Biochemist: Let's start with the surface the nanobody covers on our target, a putative endonuclease from Flavobacteriales. What is there?

Structural biologist: There is a strand running from Leu49 to Phe55, the loop at Ile56 and Asn57, and a helix carrying Gln60, Gln63, Phe64, Gln67 and Leu68. Trp71, Asn82, Trp84, Asp85 and Leu87 lie alongside. So it offers greasy and aromatic patches with lysines, acids and amides between them.

Biochemist: Here are the two chains, each numbered sequentially from its first residue.
Target: MKNYYVYIIKCSDKSYYVGITNNIERRIFEHQEGIDPYSYTFKRRPIELMFKKEFINVDQAIQFEKQLKGWSRKKKEAIINNQWDKLSELSKNNQDSSTGSE
Starting nanobody: QVQLQESGGGLVQPGGSLRLSCTASESIARKYDMGWYRQISGKERELVARIFAGFKVTDYSDSVKGRFTITRDNTKNTVYLQMNSLKRGDTAVYYCNASRQTIYSTEDIWGQGTQVTVSS

Modelled complex:
């Protein structure tokens, strides 16, 4: 059975990176070692895994990753802290746009 | 302590439908991922369908995709599995699961299981 993970890592600059992989341990190792110099995380090491969610269907994992990438910092922090009930409140504010600024 | 109670299993002919229910003893609304696993006789337990905490995002095994639908009613602390177009290969004990995962720990709560038998 193939498993897929959607994950959030916290970078050294306090930004969050959202990714998808079929091997979470190997992917985290690759981020830490900086084996891809073109990756977002390369210049932002060390990194810390903050969230992972397992899927068996790759299409559902991809859809979740896309949603998560578009989320605000506050929404990402809510699921990192297992505060899923905050998502409805945070989603009602259409002014909550993720612009990538801190 | 959360406890899960399944219902809705039974005997059905191929092509038929069943609806499984799983009711939690406490409010687990948006705190737990809810799912259904099944164990076909002589095989390991496998994930059938899952609905994630706080989301309407669902995850289905390939063998049931398009035939089964998982839904959740937070006001009743209940998750449902609508099983349509049932096949003899769907015969199994179906288990409800509530799961809460962090990076280093997983809390899994299991129901006792309900038998589904697809036979003419």
């Amino acid at each position: 059975m193939k498993n897929y993970y959607v994950y959030i890592i916290k970078c050294s600059d306090k930004s969050y990176y959202v990714g998808i992989t079929n091997n979470i341990e190997r992917r985290i190792f690759e981020h830490q070692e900086g084996i891809d110099p073109y990756s977002y995380t390369f210049k932002r090491r060390p990194i810390e895994l903050m969230f992972k969610k397992e899927f068996i269907n790759v299409d559902q994992a991809i859809q979740f990753e896309k949603q998560l990438k578009g989320w605000s910092r506050k929404k990402k922090e809510a699921i990192i802290n297992n505060q899923w009930d905050k998502l409805s409140e945070l989603s009602k504010n259409n002014q909550d746009s993720s612009t990538g600024s801190e | 302590q959360v406890q899960l109670q399944e219902s809705g299993g039974g005997l059905v002919q191929p092509g038929g439908s069943l609806r499984l229910s799983c009711t939690a003893s406490e409010s687990i609304a948006r705190k737990y991922d809810m799912g259904w696993y099944r164990q076909i006789s002589g095989k390991e337990r496998e994930l059938v369908a899952r609905i994630f905490a706080g989301f309407k995002v669902t995850d289905y095994s390939d063998s049931v995709k398009g035939r089964f639908t998982i839904t959740r009613d937070n006001t009743k602390n209940t998750v449902y599995l609508q099983m349509n177009s049932l096949k003899r290969g769907d015969t199994a004990v179906y288990y409800c699961n509530a799961s809460r995962q962090t990076i280093y720990s997983t809390e899994d709560i299991w129901g006792q299981g309900t038998q589904v038998t697809v036979s003419s």

Structural biologist: One caution: the structures and the binding outcomes are all computed, and only experiments could confirm them. The starting nanobody also has no confident modelled pose, so its own contacts are unknown.

Biochemist: Does serine in place of Thr58, in CDR2, improve complementarity with the target?

Structural biologist: No, predicted binding is essentially unchanged, and the parent sequence stays. Ser58 only grazes the target's Gln60. Both side chains are small and carry a hydroxyl, so a small effect is plausible.

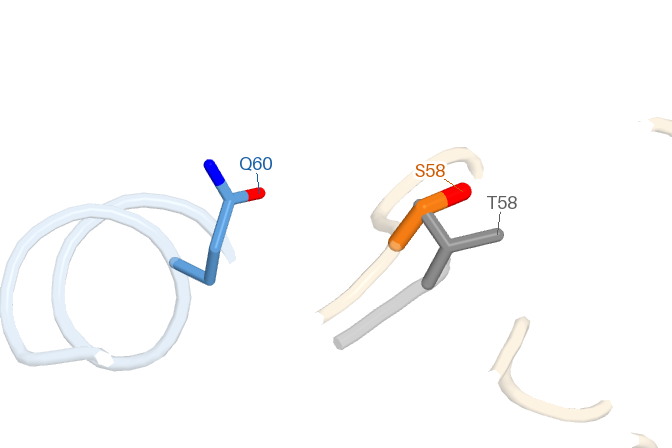
Close-up of serine in place of Thr58 near target Gln60, with the old side chain gray, the new one orange and the target blue. The close-ups each come from a single predicted structure, whose polar contacts are dashed; the discussion ignores those that don't recur across predictions.

Biochemist: Would tryptophan in place of Asp33 in CDR1, with glutamate for Phe52 and valine for Ala53 in CDR2, leave the binder behaving any differently?

Structural biologist: Yes, it is predicted to bind more weakly, so the parent sequence stays. Neither version has a confident pose, so contacts can't explain the drop or divide it among the three swaps.

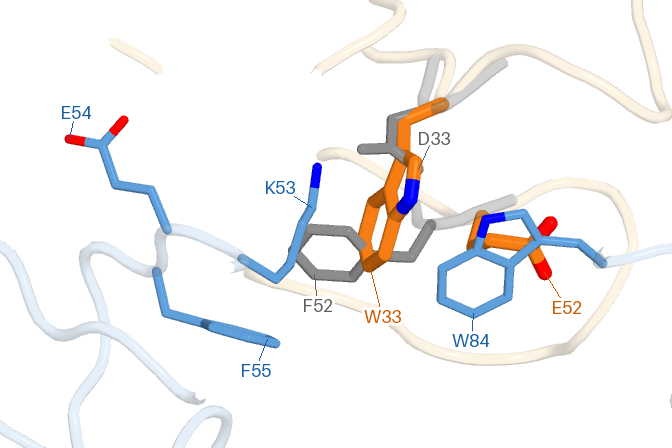
Close-up of glutamate in place of Phe52 and tryptophan in place of Asp33, with target Lys53, Glu54, Phe55 and Trp84.

Biochemist: Classify the variant with leucine in place of Phe52 and tryptophan in place of Ile103, in CDR3: affinity-enhancing, affinity-reducing or neutral?

Structural biologist: Affinity-reducing, by prediction, and it is set aside. Leucine keeps position 52 greasy but loses the aromatic ring, while tryptophan adds bulk at 103. Without a reliable pose, we can't say which matters.

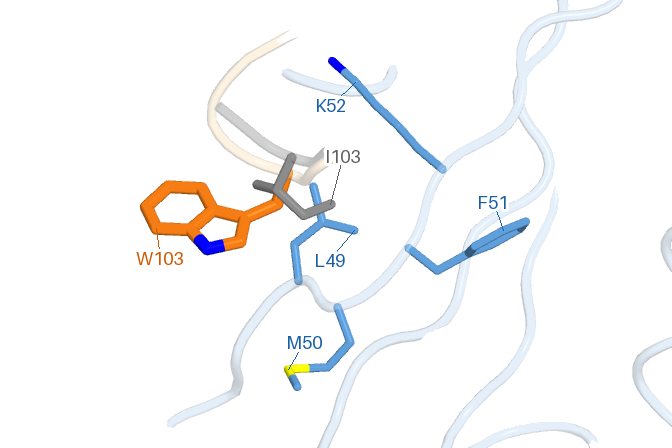
Close-up of tryptophan in place of Ile103, with target Leu49, Met50, Phe51 and Lys52.

Biochemist: Evaluate glutamine in place of Arg50 plus isoleucine in place of Ala53, both in CDR2: better, worse or equivalent?

Structural biologist: Equivalent, according to the predictions, so the parent sequence is kept. Ile53 rests against the target's Trp84, a sensible greasy pairing, but Gln50 makes no lasting contact. The parent's contacts are unknown, so what was exchanged is unclear.

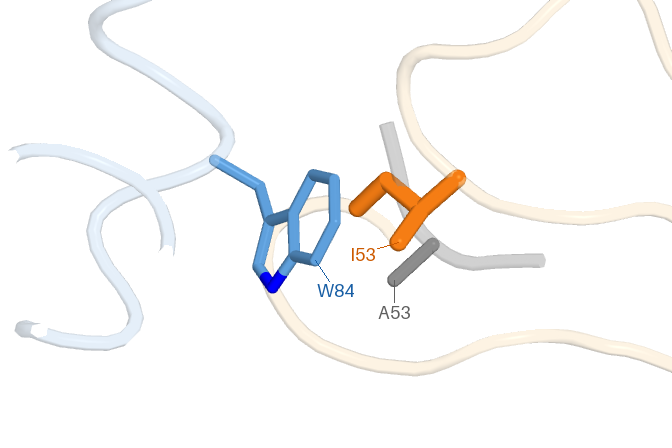
Close-up of isoleucine in place of Ala53, with target Trp84.

Biochemist: Does arginine in place of Gly54, together with serine in place of Asp59, improve the fit? Both are in CDR2.

Structural biologist: No, predicted binding worsens, and the parent sequence stays. One swap adds a long, charged side chain and the other removes a charge. No dependable contacts show which one hurts.

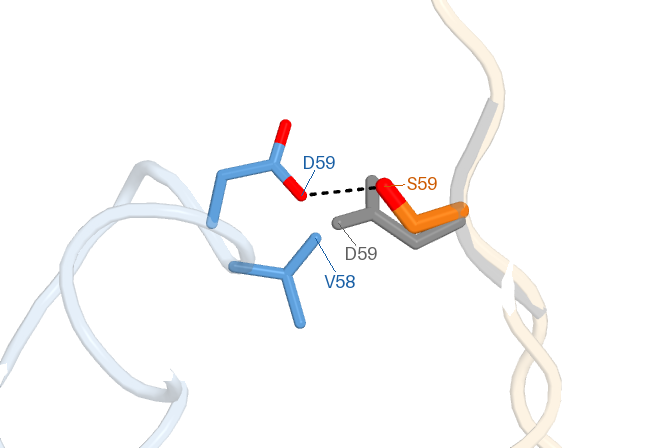
Close-up of serine in place of Asp59, with the old binder laid onto the new pose and target Val58 and Asp59 drawn.

Biochemist: Would histidine in place of Lys31, in CDR1, combined with that same serine at 59, change binding?

Structural biologist: Yes, for the weaker, the model suggests, so neither swap is carried forward. Serine at 59 has now appeared in two losing pairs. That raises suspicion, but it never appears alone.

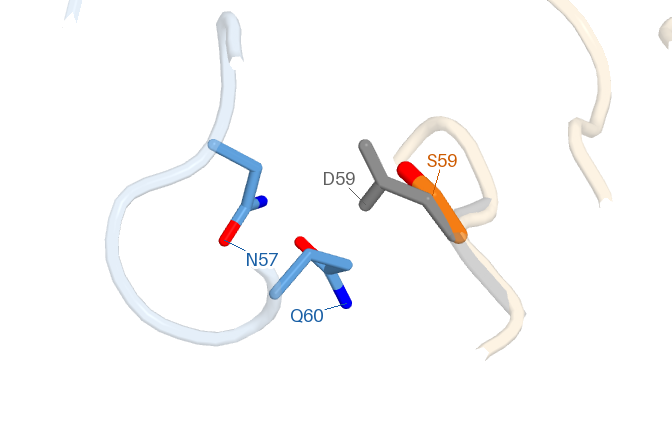
Close-up of serine in place of Asp59, with the old binder laid onto the new pose and target Asn57 and Gln60 drawn.

Biochemist: Classify aspartate in place of Phe52, on its own.

Structural biologist: Affinity-reducing, as predicted, and the parent sequence stands. This is a clean test: a large aromatic ring becomes a small, charged group. The likely cost is lost greasy contact, though the pose is too uncertain to show it.

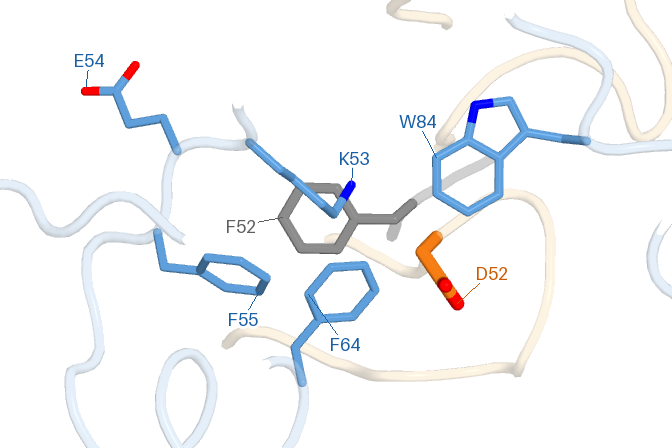
Close-up of aspartate in place of Phe52, with target Lys53, Glu54, Phe55, Phe64 and Trp84.

Biochemist: Evaluate tryptophan in place of Asp59, also alone.

Structural biologist: A worse binder, by prediction, so Asp59 remains. The swap trades a compact acid for a bulky, uncharged ring. Either the size or the lost charge could be to blame, and the contacts don't settle it.

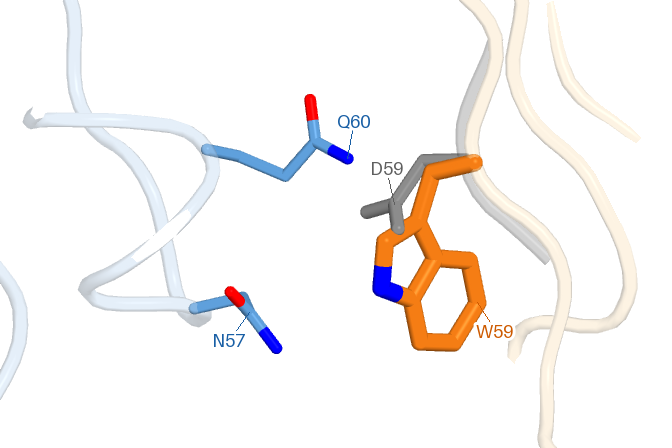
Close-up of tryptophan in place of Asp59, with the old binder laid onto the new pose and target Asn57 and Gln60 drawn.

Biochemist: Does tryptophan in place of Phe55 in CDR2, with asparagine in place of Arg100 in CDR3, improve complementarity?

Structural biologist: Yes, predicted binding improves, and this variant becomes the parent sequence. Trp55 nestles against the target's Trp71, Trp84 and Leu87, while Asn100 makes slight contact with Asn82. An aromatic side chain suits that greasy cluster, but the pair was tested together, so neither swap earns sole credit.

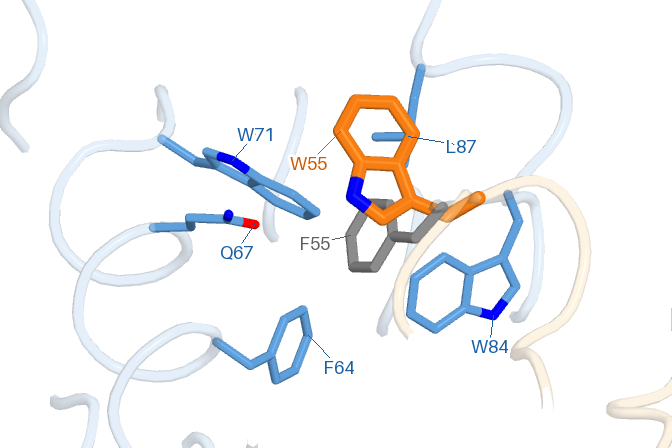
Close-up of tryptophan in place of Phe55, with target Phe64, Gln67, Trp71, Trp84 and Leu87.

Biochemist: From that parent, would alanine in place of Arg30 in CDR1, phenylalanine in place of Trp55 and serine in place of Thr58 make a difference?

Structural biologist: Yes, it should bind more strongly, on the predictions, and it becomes the new parent sequence. Arg30 gives up a salt bridge with the target's Asp85, but Ala30 now sits against Trp84 and Asp85. Phe55 keeps Trp71 and Trp84, gives up Leu87, and gains Phe64, Gln67 and Leu68. Ser58 still only brushes Gln60. Broader greasy contact may outweigh the lost charge pair, but the three swaps can't be separated.

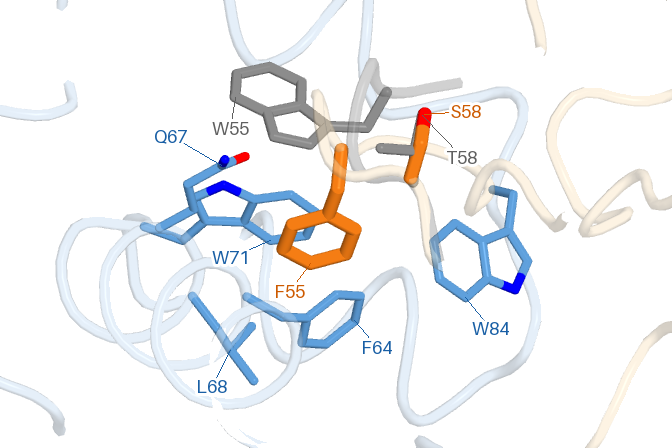
Close-up of phenylalanine in place of Trp55 and serine in place of Thr58, with the old binder laid onto the new pose and target Phe64, Gln67, Leu68, Trp71 and Trp84 drawn.

Biochemist: Classify tyrosine in place of Phe52.

Structural biologist: Neutral, in the model, so Phe52 stays. Phe52 touches the target's Lys53, Phe55 and Phe64. Tyr52 loses Phe64 but hydrogen-bonds to the backbone of Glu54. The gain and the loss may roughly cancel.

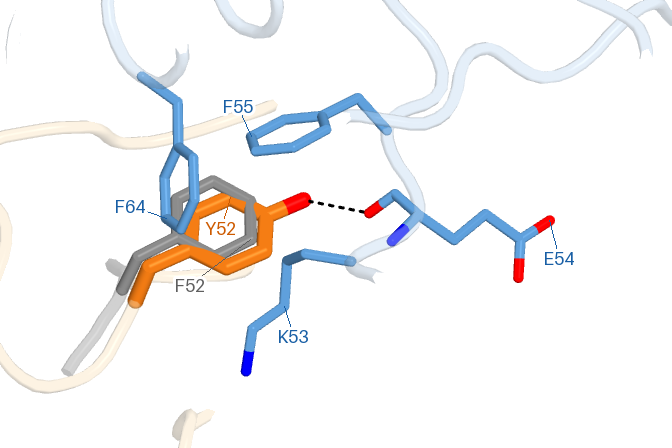
Close-up of tyrosine in place of Phe52, with target Lys53, Glu54, Phe55 and Phe64.

Biochemist: Evaluate glutamate in place of Asp59.

Structural biologist: A far better binder, by prediction, and the new parent sequence. Asp59 hydrogen-bonds to the backbone of the target's Ile56 and touches Gln60. Glu59 bonds to the backbone of both Ile56 and Asn57, and also packs against Phe55, Ile56, Asn57 and Gln60. The charge is the same, so the extra length is the likely reason.

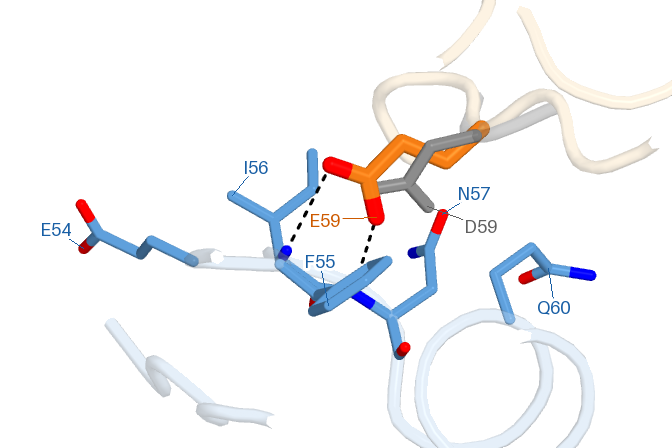
Close-up of glutamate in place of Asp59, with target Glu54, Phe55, Ile56, Asn57 and Gln60.

Biochemist: Does combining valine in place of Phe52, lysine in place of Gly54 and serine in place of Asn100 improve the fit?

Structural biologist: No, predicted binding becomes far worse, and the parent sequence stays. Val52 keeps Lys53 and Phe55 but loses Phe64. Lys54 loses Gly54's light contacts with Trp71, Trp84 and Leu87, while Ser100 keeps the hydrogen bond to Asn82. Reduced greasy contact is a reasonable suspect, with no way to apportion the blame.

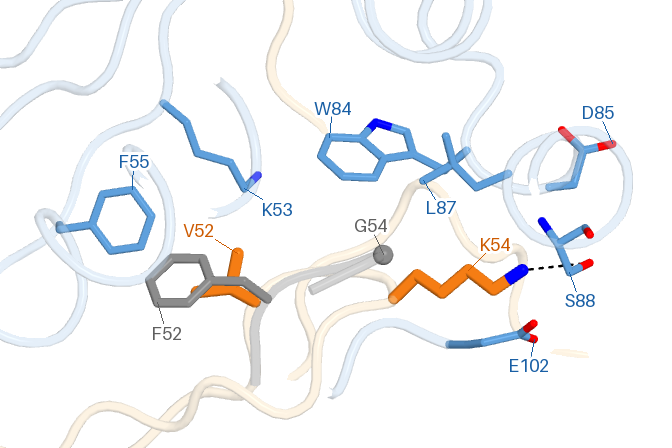
Close-up of valine in place of Phe52 and lysine in place of Gly54, with target Lys53, Phe55, Trp84, Asp85, Leu87, Ser88 and Glu102.

Biochemist: Would isoleucine in place of Ala30, plus tyrosine in place of Phe52, bind any differently?

Structural biologist: Yes, far more weakly, the predictions say, so both swaps are dropped. Ile30 still meets Trp84, and Tyr52 again loses Phe64, this time without the hydrogen bond to Glu54. Tyrosine alone was neutral in an earlier parent, so these modest contact changes don't fully explain so large a fall.

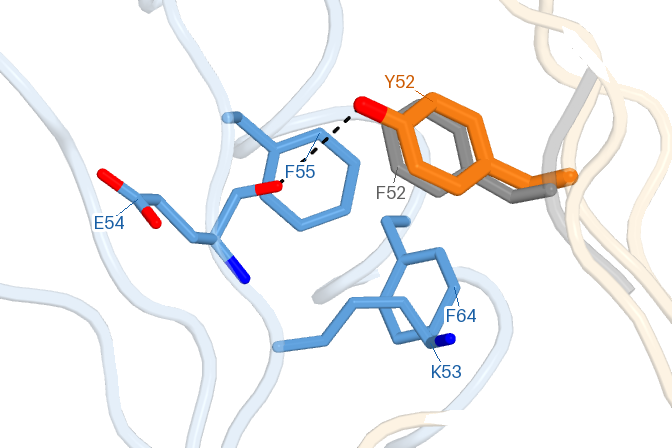
Close-up of tyrosine in place of Phe52, with target Lys53, Glu54, Phe55 and Phe64.

Biochemist: Classify threonine in place of Glu59.

Structural biologist: Strongly affinity-reducing, as modelled, so Glu59 stays. Thr59 keeps only Gln60, losing both backbone hydrogen bonds and the packing on Phe55, Ile56 and Asn57. Arg50 also lets go of the Glu54 backbone. Threonine is shorter and uncharged, which probably leaves it unable to replace glutamate here.

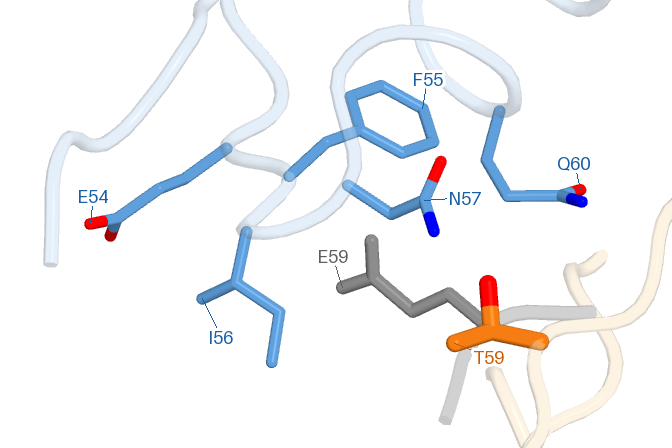
Close-up of threonine in place of Glu59, with target Glu54, Phe55, Ile56, Asn57 and Gln60.

Biochemist: Evaluate isoleucine in place of Ala30, aspartate in place of Glu59 and leucine in place of Ile103, together.

Structural biologist: A far worse binder, by prediction, and the parent sequence is retained. Ile30 still touches Trp84, and Leu103 even adds Lys52 to Ile103's contacts with Leu49, Met50 and Phe51. Asp59, though, is left with Gln60 alone. The shorter acid is a likely contributor, given the gain when glutamate replaced it, but the other swaps could matter too.

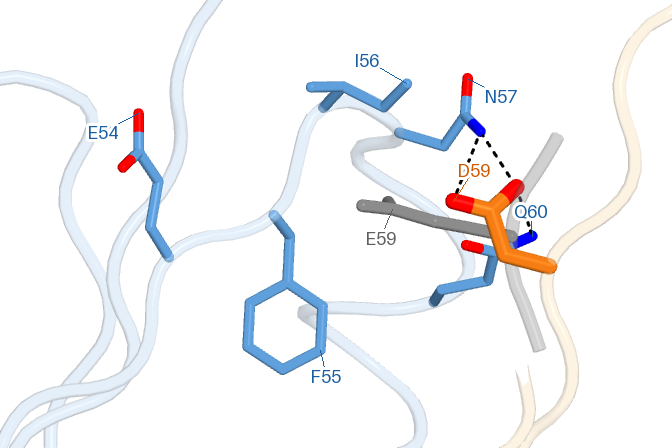
Close-up of aspartate in place of Glu59, with target Glu54, Phe55, Ile56, Asn57 and Gln60.

Biochemist: So which design finishes on top?

Structural biologist: The one that gained Glu59. It is predicted to be far better than the starting nanobody, with a confident modelled interface. It differs from the start by Ala30, Ser58, Glu59 and Asn100.
Best design: QVQLQESGGGLVQPGGSLRLSCTASESIAAKYDMGWYRQISGKERELVARIFAGFKVSEYSDSVKGRFTITRDNTKNTVYLQMNSLKRGDTAVYYCNASNQTIYSTEDIWGQGTQVTVSS

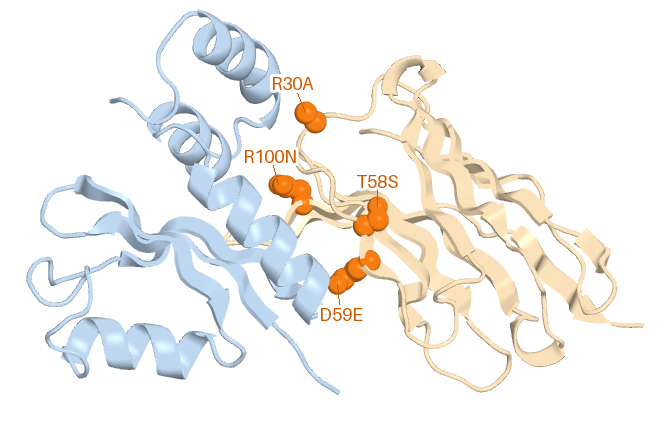
The whole complex, with the target pale blue, the binder pale orange and the side chains that differ from the start shown as orange spheres.

Biochemist: What does this target want from a binder?

Structural biologist: The predictions favor a long acid at 59, reaching the backbone of Ile56 and Asn57. Aspartate is weaker there, and threonine and tryptophan also lose as single swaps. At 52 they favor an aromatic: aspartate fails alone, the variants with glutamate, leucine or valine all fail in combinations, and tyrosine is tolerated once but not alongside Ile30. At 55, a large aromatic suits the cluster around Trp71 and Trp84, and both phenylalanine and tryptophan appear in improved variants.

Biochemist: And the supporting positions?

Structural biologist: There the evidence is softer, because the swaps came in groups. Small Ala30 against Trp84 looks safer than isoleucine, and Gly54 safer than arginine or lysine. Asn100 can hydrogen-bond to Asn82, and Ile103 fits against Leu49, Met50 and Phe51. Asp33 forms a salt bridge with Lys53, so it is worth keeping. Position 58 seems indifferent between threonine and serine. Above all, avoid shortening or neutralizing the acid at 59, or putting a charge where Phe52 sits.